Mutating a minibinder against a helix-turn-helix protein

The target is a helix-turn-helix protein from Propionibacteriales.

Target sequence: MTPNLTEAEMAERRRVGATITELRKKAGWRADQFANHIGISRPYLSNIEAGRKPITKVLLARIADALDVPQIAIARPELFDQAA

Starting minibinder: MSKKEKLLKELKELEKDYLNQANTSNRHYRNQLKSVSGSSSKARKKIKEEHEELMKEMKEDYLGDLERKLASQ

Modelled complex:
């Protein structure tokens, strides 16, 4: 959580969001159904998918599980590495 | 609308969205606990830890958005 996100970091957020949208649609989920399933509001999911909000560690795990893909298929682990 | 009035409206909308997310997540958490009632304490502990981490992450995101809006004035 920092106001100094680089252009590369913002582009990565958009890539992650677009990947979630693609995998969700391929799996047959409507956005409202999917949001409810992973425990967030529909607008919050929309913001994640558009790259306006970052995906969180807990939500990455829930999304990957719901879509039956490994977490690395959606986002790289270093996105959450605050010590390195 | 004046700049001050526009800012106040944006801040209220940001807070409303945050509270809606928090309420949604709290309901999901309560439902998760109901679904494992009588299950092992390990299952309930994992659900609680995930919920607390999610709520922390959502709060940090909200505070960051708030800081950015205030800094843009």
């Amino acid at each position: 959580m920092t106001p100094n996100l680089t252009e590369a970091e913002m582009a990565e957020r958009r890539r992650v969001g677009a990947t979630i949208t693609e995998l969700r649609k391929k799996a047959g989920w409507r956005a409202d159904q999917f949001a409810n399933h992973i425990g967030i509001s529909r607008p919050y999911l929309s913001n994640i998918e558009a790259g306006r909000k970052p995906i969180t560690k807990v939500l990455l795990a829930r999304i990957a599980d719901a879509l039956d893909v490994p977490q690395i298929a959606i986002a790289r682990p270093e996105l959450f590495d605050q010590a390195a | 609308m004046s700049k001050k009035e526009k800012l106040l409206k944006e801040l209220k909308e940001l807070e409303k969205d945050y509270l809606n997310q928090a309420n949604t997540s709290n309901r999901h958490y309560r439902n998760q606990l109901k679904s494992v009632s009588g299950s092992s304490s390990k299952a309930r502990k994992k659900i609680k830890e995930e919920h607390e981490e999610l709520m922390k992450e959502m709060k940090e995101d909200y505070l960051g958005d708030l800081e950015r809006k205030l800094a843009s004035q």

All structures and binding effects here are inferred by computation, not observed in experiments.

What does N20→S do? The binder's N20, on its first helix, only grazes the target's S41.

Prediction: Affinity stays about the same. Serine makes no lasting contact, so the original touch probably contributes little. The starting design remains the incumbent, the best design so far.

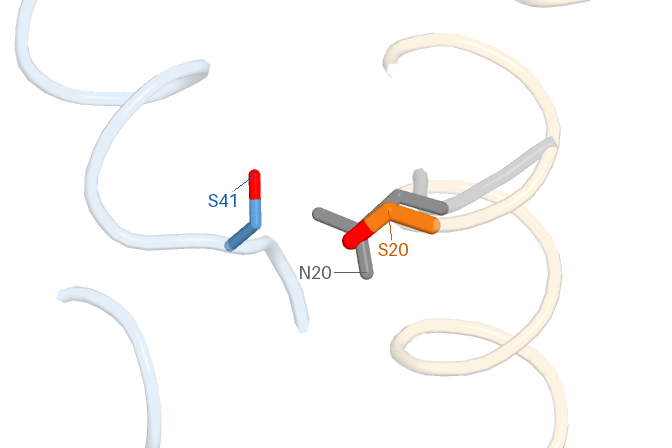
N20→S near the target's S41, with the old side chain in gray, the new one in orange and target residues in blue. Only one of the repeated predictions is pictured each time, with dashes for its possible hydrogen bonds; the description keeps to bonds found in a majority of the models.

How about S25→Q, further along that helix? The binder's serine hydrogen-bonds to the backbone of the target's G39.

Prediction: The candidate is expected to bind worse and is dropped. Glutamine hydrogen-bonds to the target's R62 instead, and the binder's Q21 loses its hydrogen bond to the target's S41. The longer side chain may fit poorly here, disturbing its neighbor.

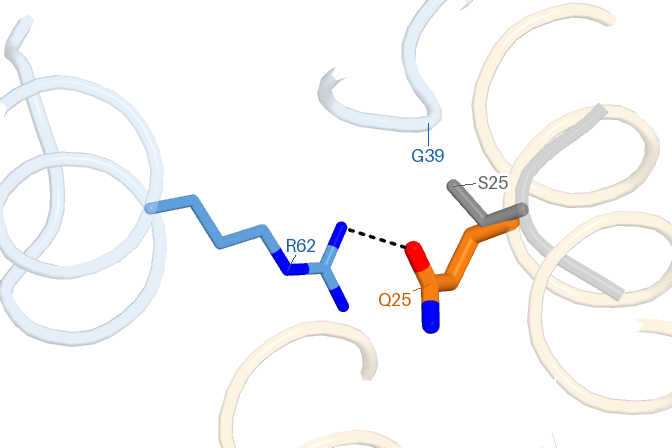
S25→Q with the target's G39 and R62.

Does S72→A matter? This serine, at the end of the binder's second helix, has no persistent contact with the target.

Prediction: Computed affinity hardly moves, and the incumbent stays. Alanine is also clear of the target, so its preference for helices apparently adds little here.

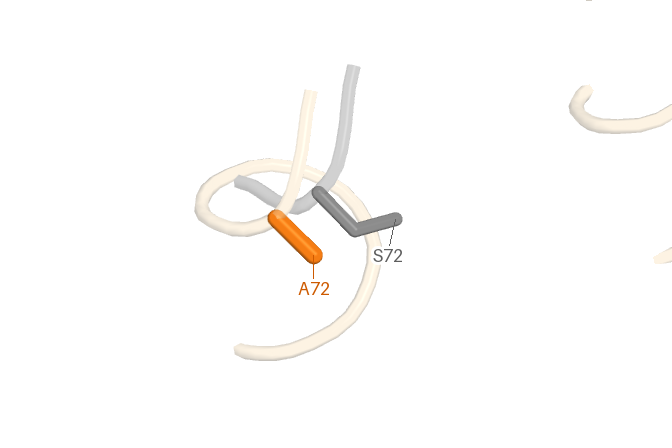
S72→A, with no target residue near enough to draw.

What happens with Q21→M? The binder's Q21, in the first helix, hydrogen-bonds to the target's S41 and rests against Y44.

Prediction: The candidate is predicted to bind about as well, and is not adopted. Methionine lies against the target's I40, S41 and Y44. The binder's T24 gains contact with S41, while its S25 loses the bond to G39. Broader packing plausibly makes up for the missing hydrogen bonds.

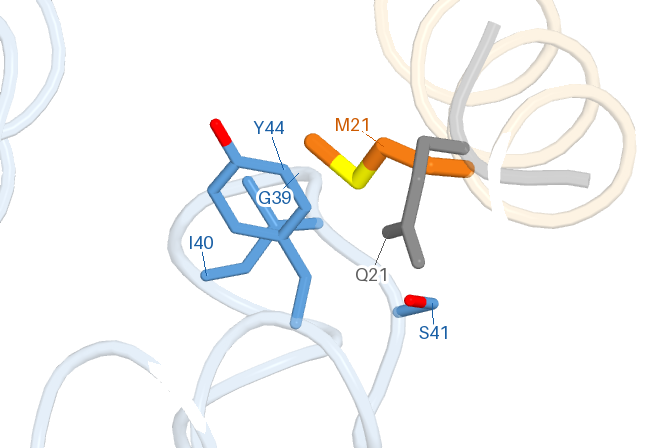
Q21→M with the target's G39, I40, S41 and Y44.

And R68→Q? Late in the binder's second helix, R68 leans on P3 in the target's N-terminal loop.

Prediction: There is no real change in predicted affinity, so arginine stays. Glutamine touches the target's M1 and hydrogen-bonds to its backbone, and the binder's M58 picks up the target's I40. The new contacts seem to be worth about as much as the old.

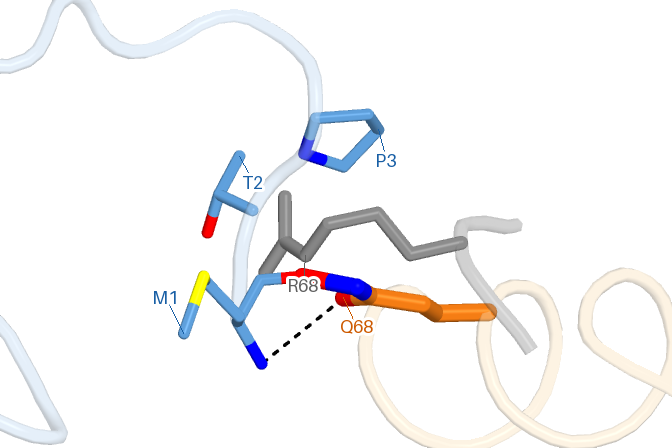
R68→Q with the target's M1, T2 and P3.

What comes of Q32→Y? The binder's Q32, on the first helix, just brushes the target's R62.

Prediction: Modelled affinity is level with the incumbent's, and the mutation is set aside. Tyrosine meets the target's V58 and A61, but the binder docks in a different pose, so this is more than a simple added contact.

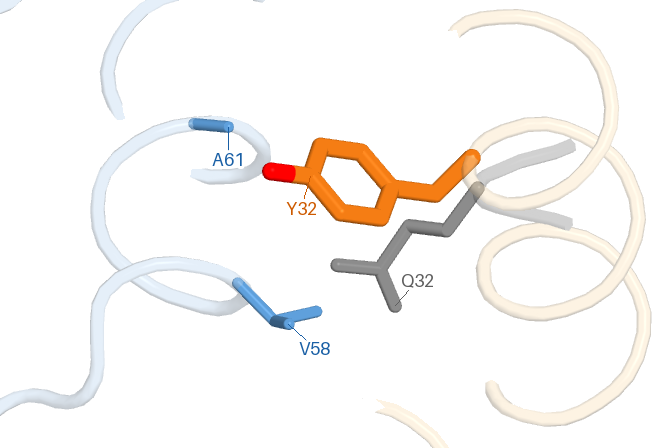
Q32→Y with the target's V58 and A61, the old binder overlaid on the new pose.

What about L54→K? The binder's L54, on the second helix, sits against the target's V58 and L59.

Prediction: Predicted affinity decreases sharply, and leucine stays. The candidate cannot be placed on the target with confidence. Pressing a charged group onto a hydrophobic patch, away from water, is the likely cost, and the target's nearby R62 could add repulsion.

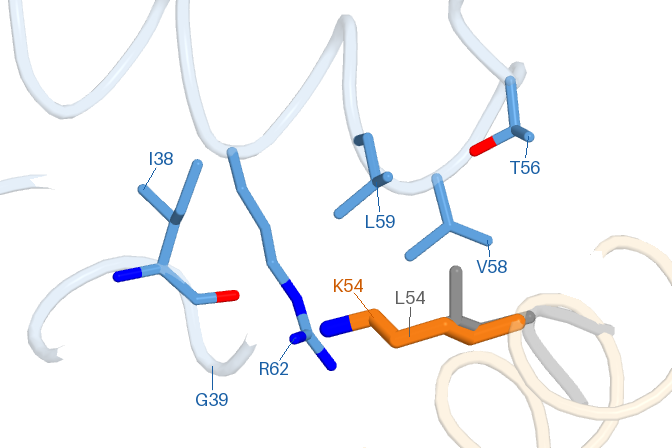
L54→K overlaid on the incumbent's pose, with target residues including V58, L59 and R62.

Does G64→A make a difference? This glycine in the binder's second helix makes no regular contact with the target.

Prediction: Binding is predicted to be much the same, and the incumbent holds. The added methyl group only skims the target's P3, probably too lightly to count.

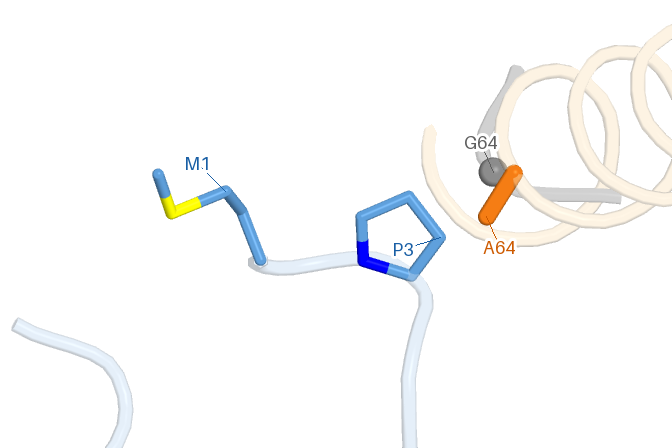
G64→A with the target's M1 and P3.

How does L54→F fare? Again the mutation replaces the binder leucine that touches the target's V58 and L59.

Prediction: Predicted affinity increases, and this candidate becomes the incumbent. Phenylalanine keeps both contacts and reaches the target's I40, while the binder's D61 settles against the target's K53. The larger ring probably covers the hydrophobic patch more fully, without the charge that lysine brings.

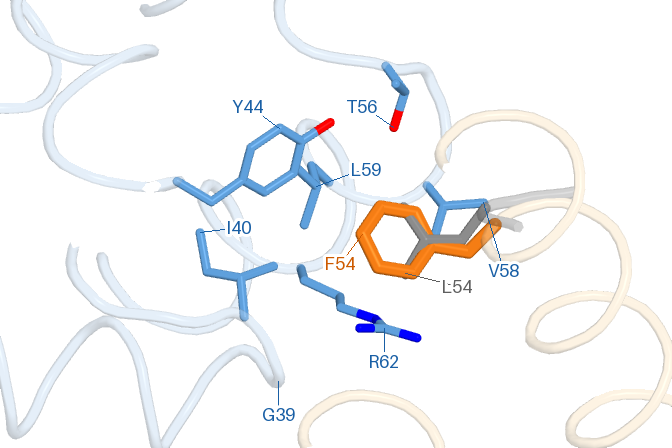
L54→F with target residues including I40, V58 and L59.

What does Q32→Y do with F54 in place? The binder's Q32 still has only a glancing contact with the target's R62.

Prediction: This time the candidate is predicted to bind worse, and it is discarded. Tyrosine again finds the target's V58 and A61, and the pose shifts. The binder's Q21 gives up the target's S41 and Y44 for N36 and the I40 backbone, and its S25 presses against G39. Accommodating the ring seems to pull the first helix out of a more favorable position.

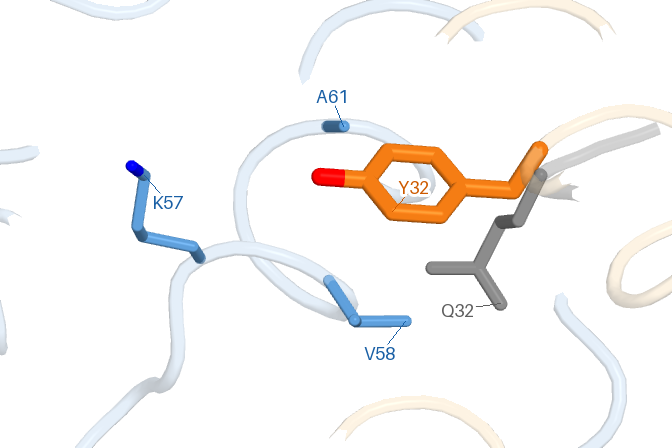
Q32→Y with the target's K57, V58 and A61, the old binder overlaid on the new pose.

What is the effect of S25→A? It removes the binder hydroxyl that hydrogen-bonds to the target's G39 backbone.

Prediction: The candidate is expected to bind better, so A25 joins F54 in the incumbent. Alanine touches G39 only lightly. Taken with the glutamine result, this suggests that a small, helix-friendly residue matters more here than a hydrogen bond, which must compete with water.

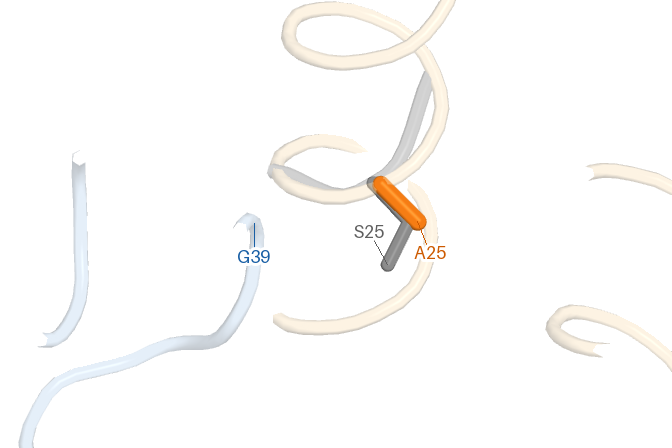
S25→A with the target's G39.

What follows from E57→A? The binder's E57, about a turn past F54, hydrogen-bonds to the target's T56 and lies against T56 and V58.

Prediction: A large decrease in predicted affinity rules this candidate out. Alanine scarcely reaches T56. The binder's R68 no longer sits near the like-charged K53 of the target, but any relief seems small beside the lost packing and hydrogen bonding.

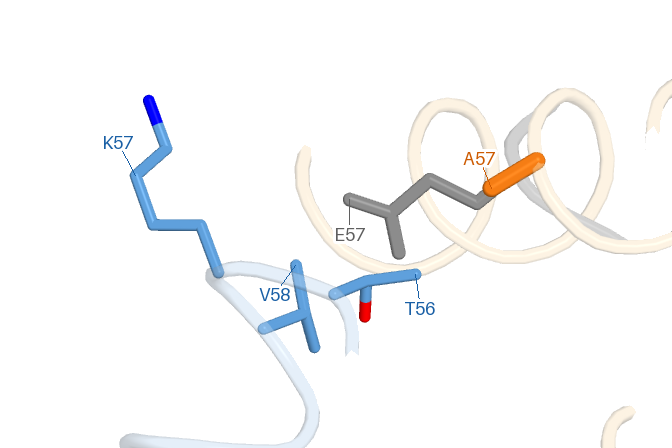
E57→A with the target's T56, K57 and V58.

What if the mutation is E57→Y? It replaces the same binder glutamate, with its hydrogen bond to the target's T56 and its contact with V58.

Prediction: Expected affinity is roughly unchanged, and glutamate stays. Tyrosine rests on T56 without the hydrogen bond. The binder's E53 and F54 lose the target's V58, and its Q21 loses Y44. Since tyrosine is tolerated and alanine is not, covering T56 may matter more than charge.

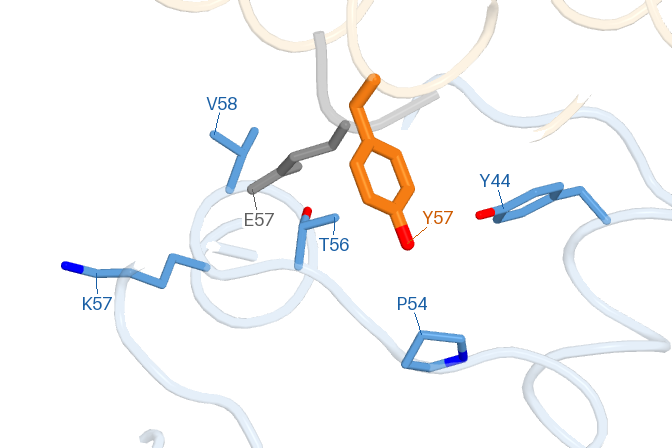
E57→Y with target residues including T56, K57 and V58.

Where does Q21→I lead? The binder's Q21 now hydrogen-bonds to the backbone of the target's G39 and S41 and to the S41 side chain, and touches I40 and Y44.

Prediction: Computed affinity decreases, so the incumbent is retained. Isoleucine keeps only Y44. Methionine, tolerated earlier, is also nonpolar, so the likely problem is that short, branched isoleucine loses the hydrogen bonds without reaching far enough along the loop to compensate.

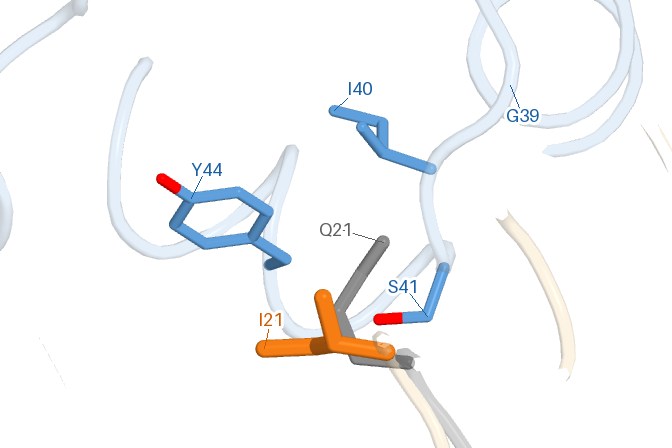
Q21→I with the target's G39, I40, S41 and Y44.

How does F54→R turn out? The binder's F54 covers the target's I40, V58 and L59.

Prediction: The candidate is predicted to bind far worse, and F54 is kept. As with lysine, no reliable docking emerges. Arginine is large, but size apparently cannot offset a positive charge on this nonpolar surface.

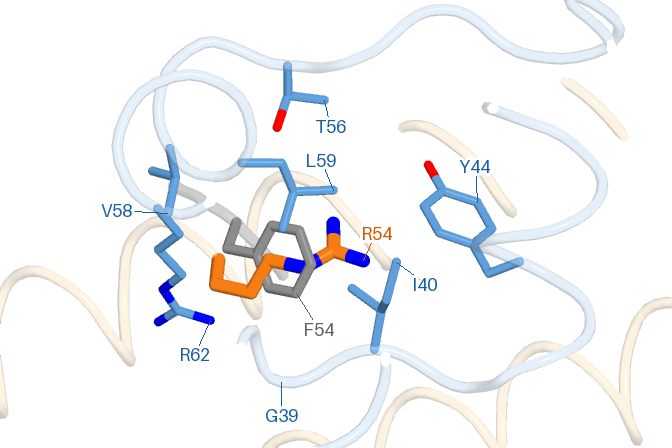
F54→R overlaid on the incumbent's pose, with target residues including I40, V58, L59 and R62.

What about D61→V? The binder's D61, on the second helix, lies against the target's K53 and forms a salt bridge with it.

Prediction: Modelled affinity increases, and V61 is carried forward with A25 and F54. Valine contacts the target's P54, and the binder's R68 trades one like-charged target neighbor, K53, for another, R13. Nonpolar contact with the proline ring may be worth more than an exposed salt bridge, especially as the binder's D65 can still pair with K53.

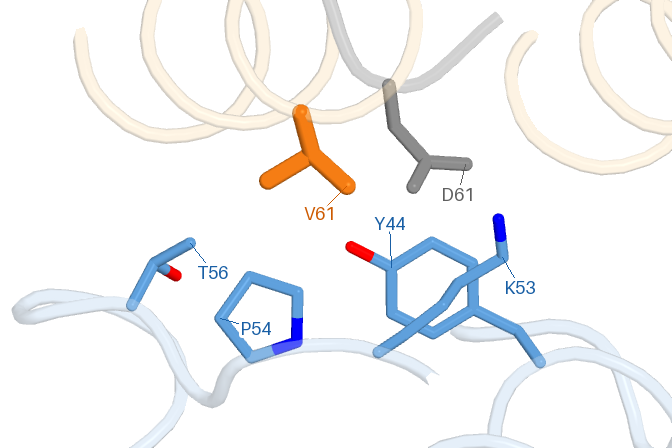
D61→V with the target's Y44, K53, P54 and T56.

What does Q21→I do alongside V61? Here the binder's Q21 hydrogen-bonds to the backbone of the target's G39 and S41 and contacts I40 and Y44.

Prediction: Once more, predicted affinity decreases and glutamine stays. Isoleucine again touches only Y44, which supports the idea that this position needs to engage the loop as well.

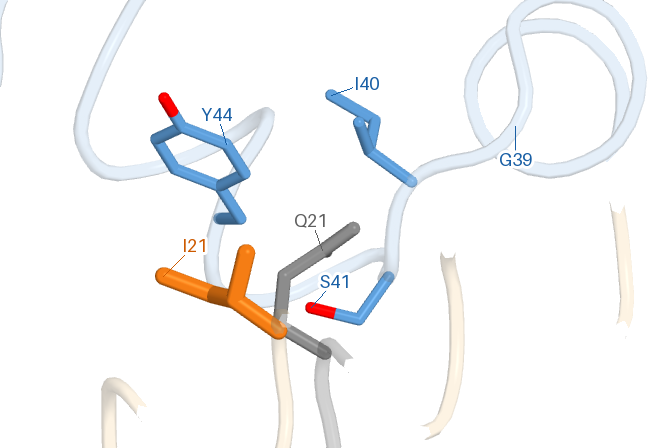
Q21→I in the V61 design, with the target's G39, I40, S41 and Y44.

Does L63→I change anything? This leucine in the binder's second helix has no sustained contact with the target.

Prediction: The two designs are expected to bind about equally, and leucine is kept. Isoleucine does not engage the target either, so a similar side chain here probably leaves the interface alone.

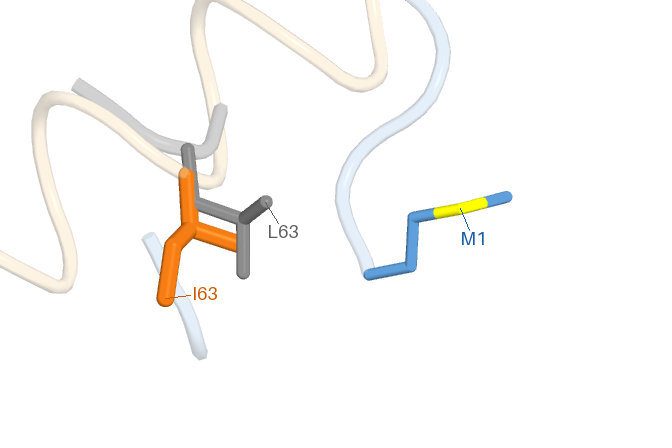
L63→I with the target's M1.

What happens with E53→M? The binder's E53, next to F54, rests against the target's V58.

Prediction: Affinity is essentially unaltered, and the incumbent stands. Methionine makes the same contact, suggesting that V58 is served by the side chain's carbon stretch and does not need the acid group.

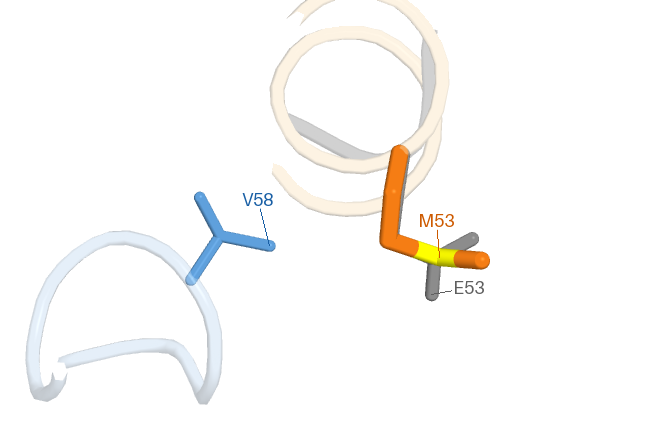
E53→M with the target's V58.

The best design overall carries S25→A/L54→F/D61→V. It is predicted to bind far better than the starting design, with a confidently modelled interface.

Final sequence: MSKKEKLLKELKELEKDYLNQANTANRHYRNQLKSVSGSSSKARKKIKEEHEEFMKEMKEVYLGDLERKLASQ

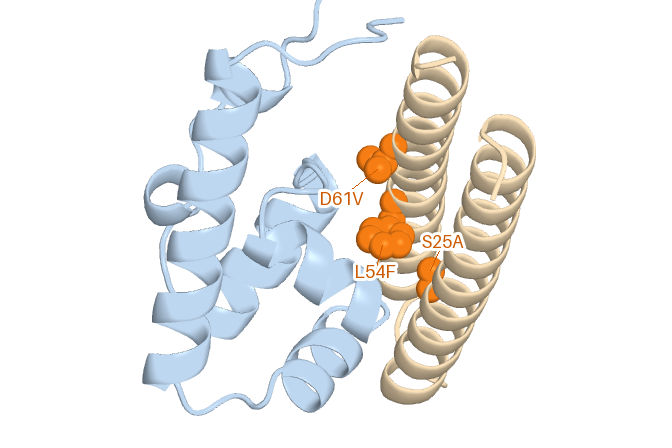
The final complex, with the target in pale blue, the binder in pale orange and the mutated side chains as orange spheres.

For this target, the predictions favor a large hydrophobic residue at binder position 54, with phenylalanine covering the target's I40, V58 and L59 and also touching R62 in the final model. Position 57 needs enough side chain to cover the target's T56, as glutamate or tyrosine does. At 61, valine against the target's P54 is preferred to aspartate paired with K53. On the first helix, position 21 suits a long, flexible residue such as glutamine or methionine that reaches the target's loop around S41, and position 25 suits a small alanine beside G39.

Other binder residues support the final model but are not tested by mutation: T24 meets the target's I40, H28 meets H37 through G39, Y62 meets Y44, and E50 and D65 form salt bridges with R62 and K53, respectively. The substitutions tried at binder positions 20, 53, 63, 64, 68 and 72 make little predicted difference.

Above all, the predictions argue against a positive charge at binder position 54 and against trimming 57 to alanine. They also disfavor isoleucine at 21, glutamine at 25 and, once F54 is present, a pose-shifting tyrosine at 32.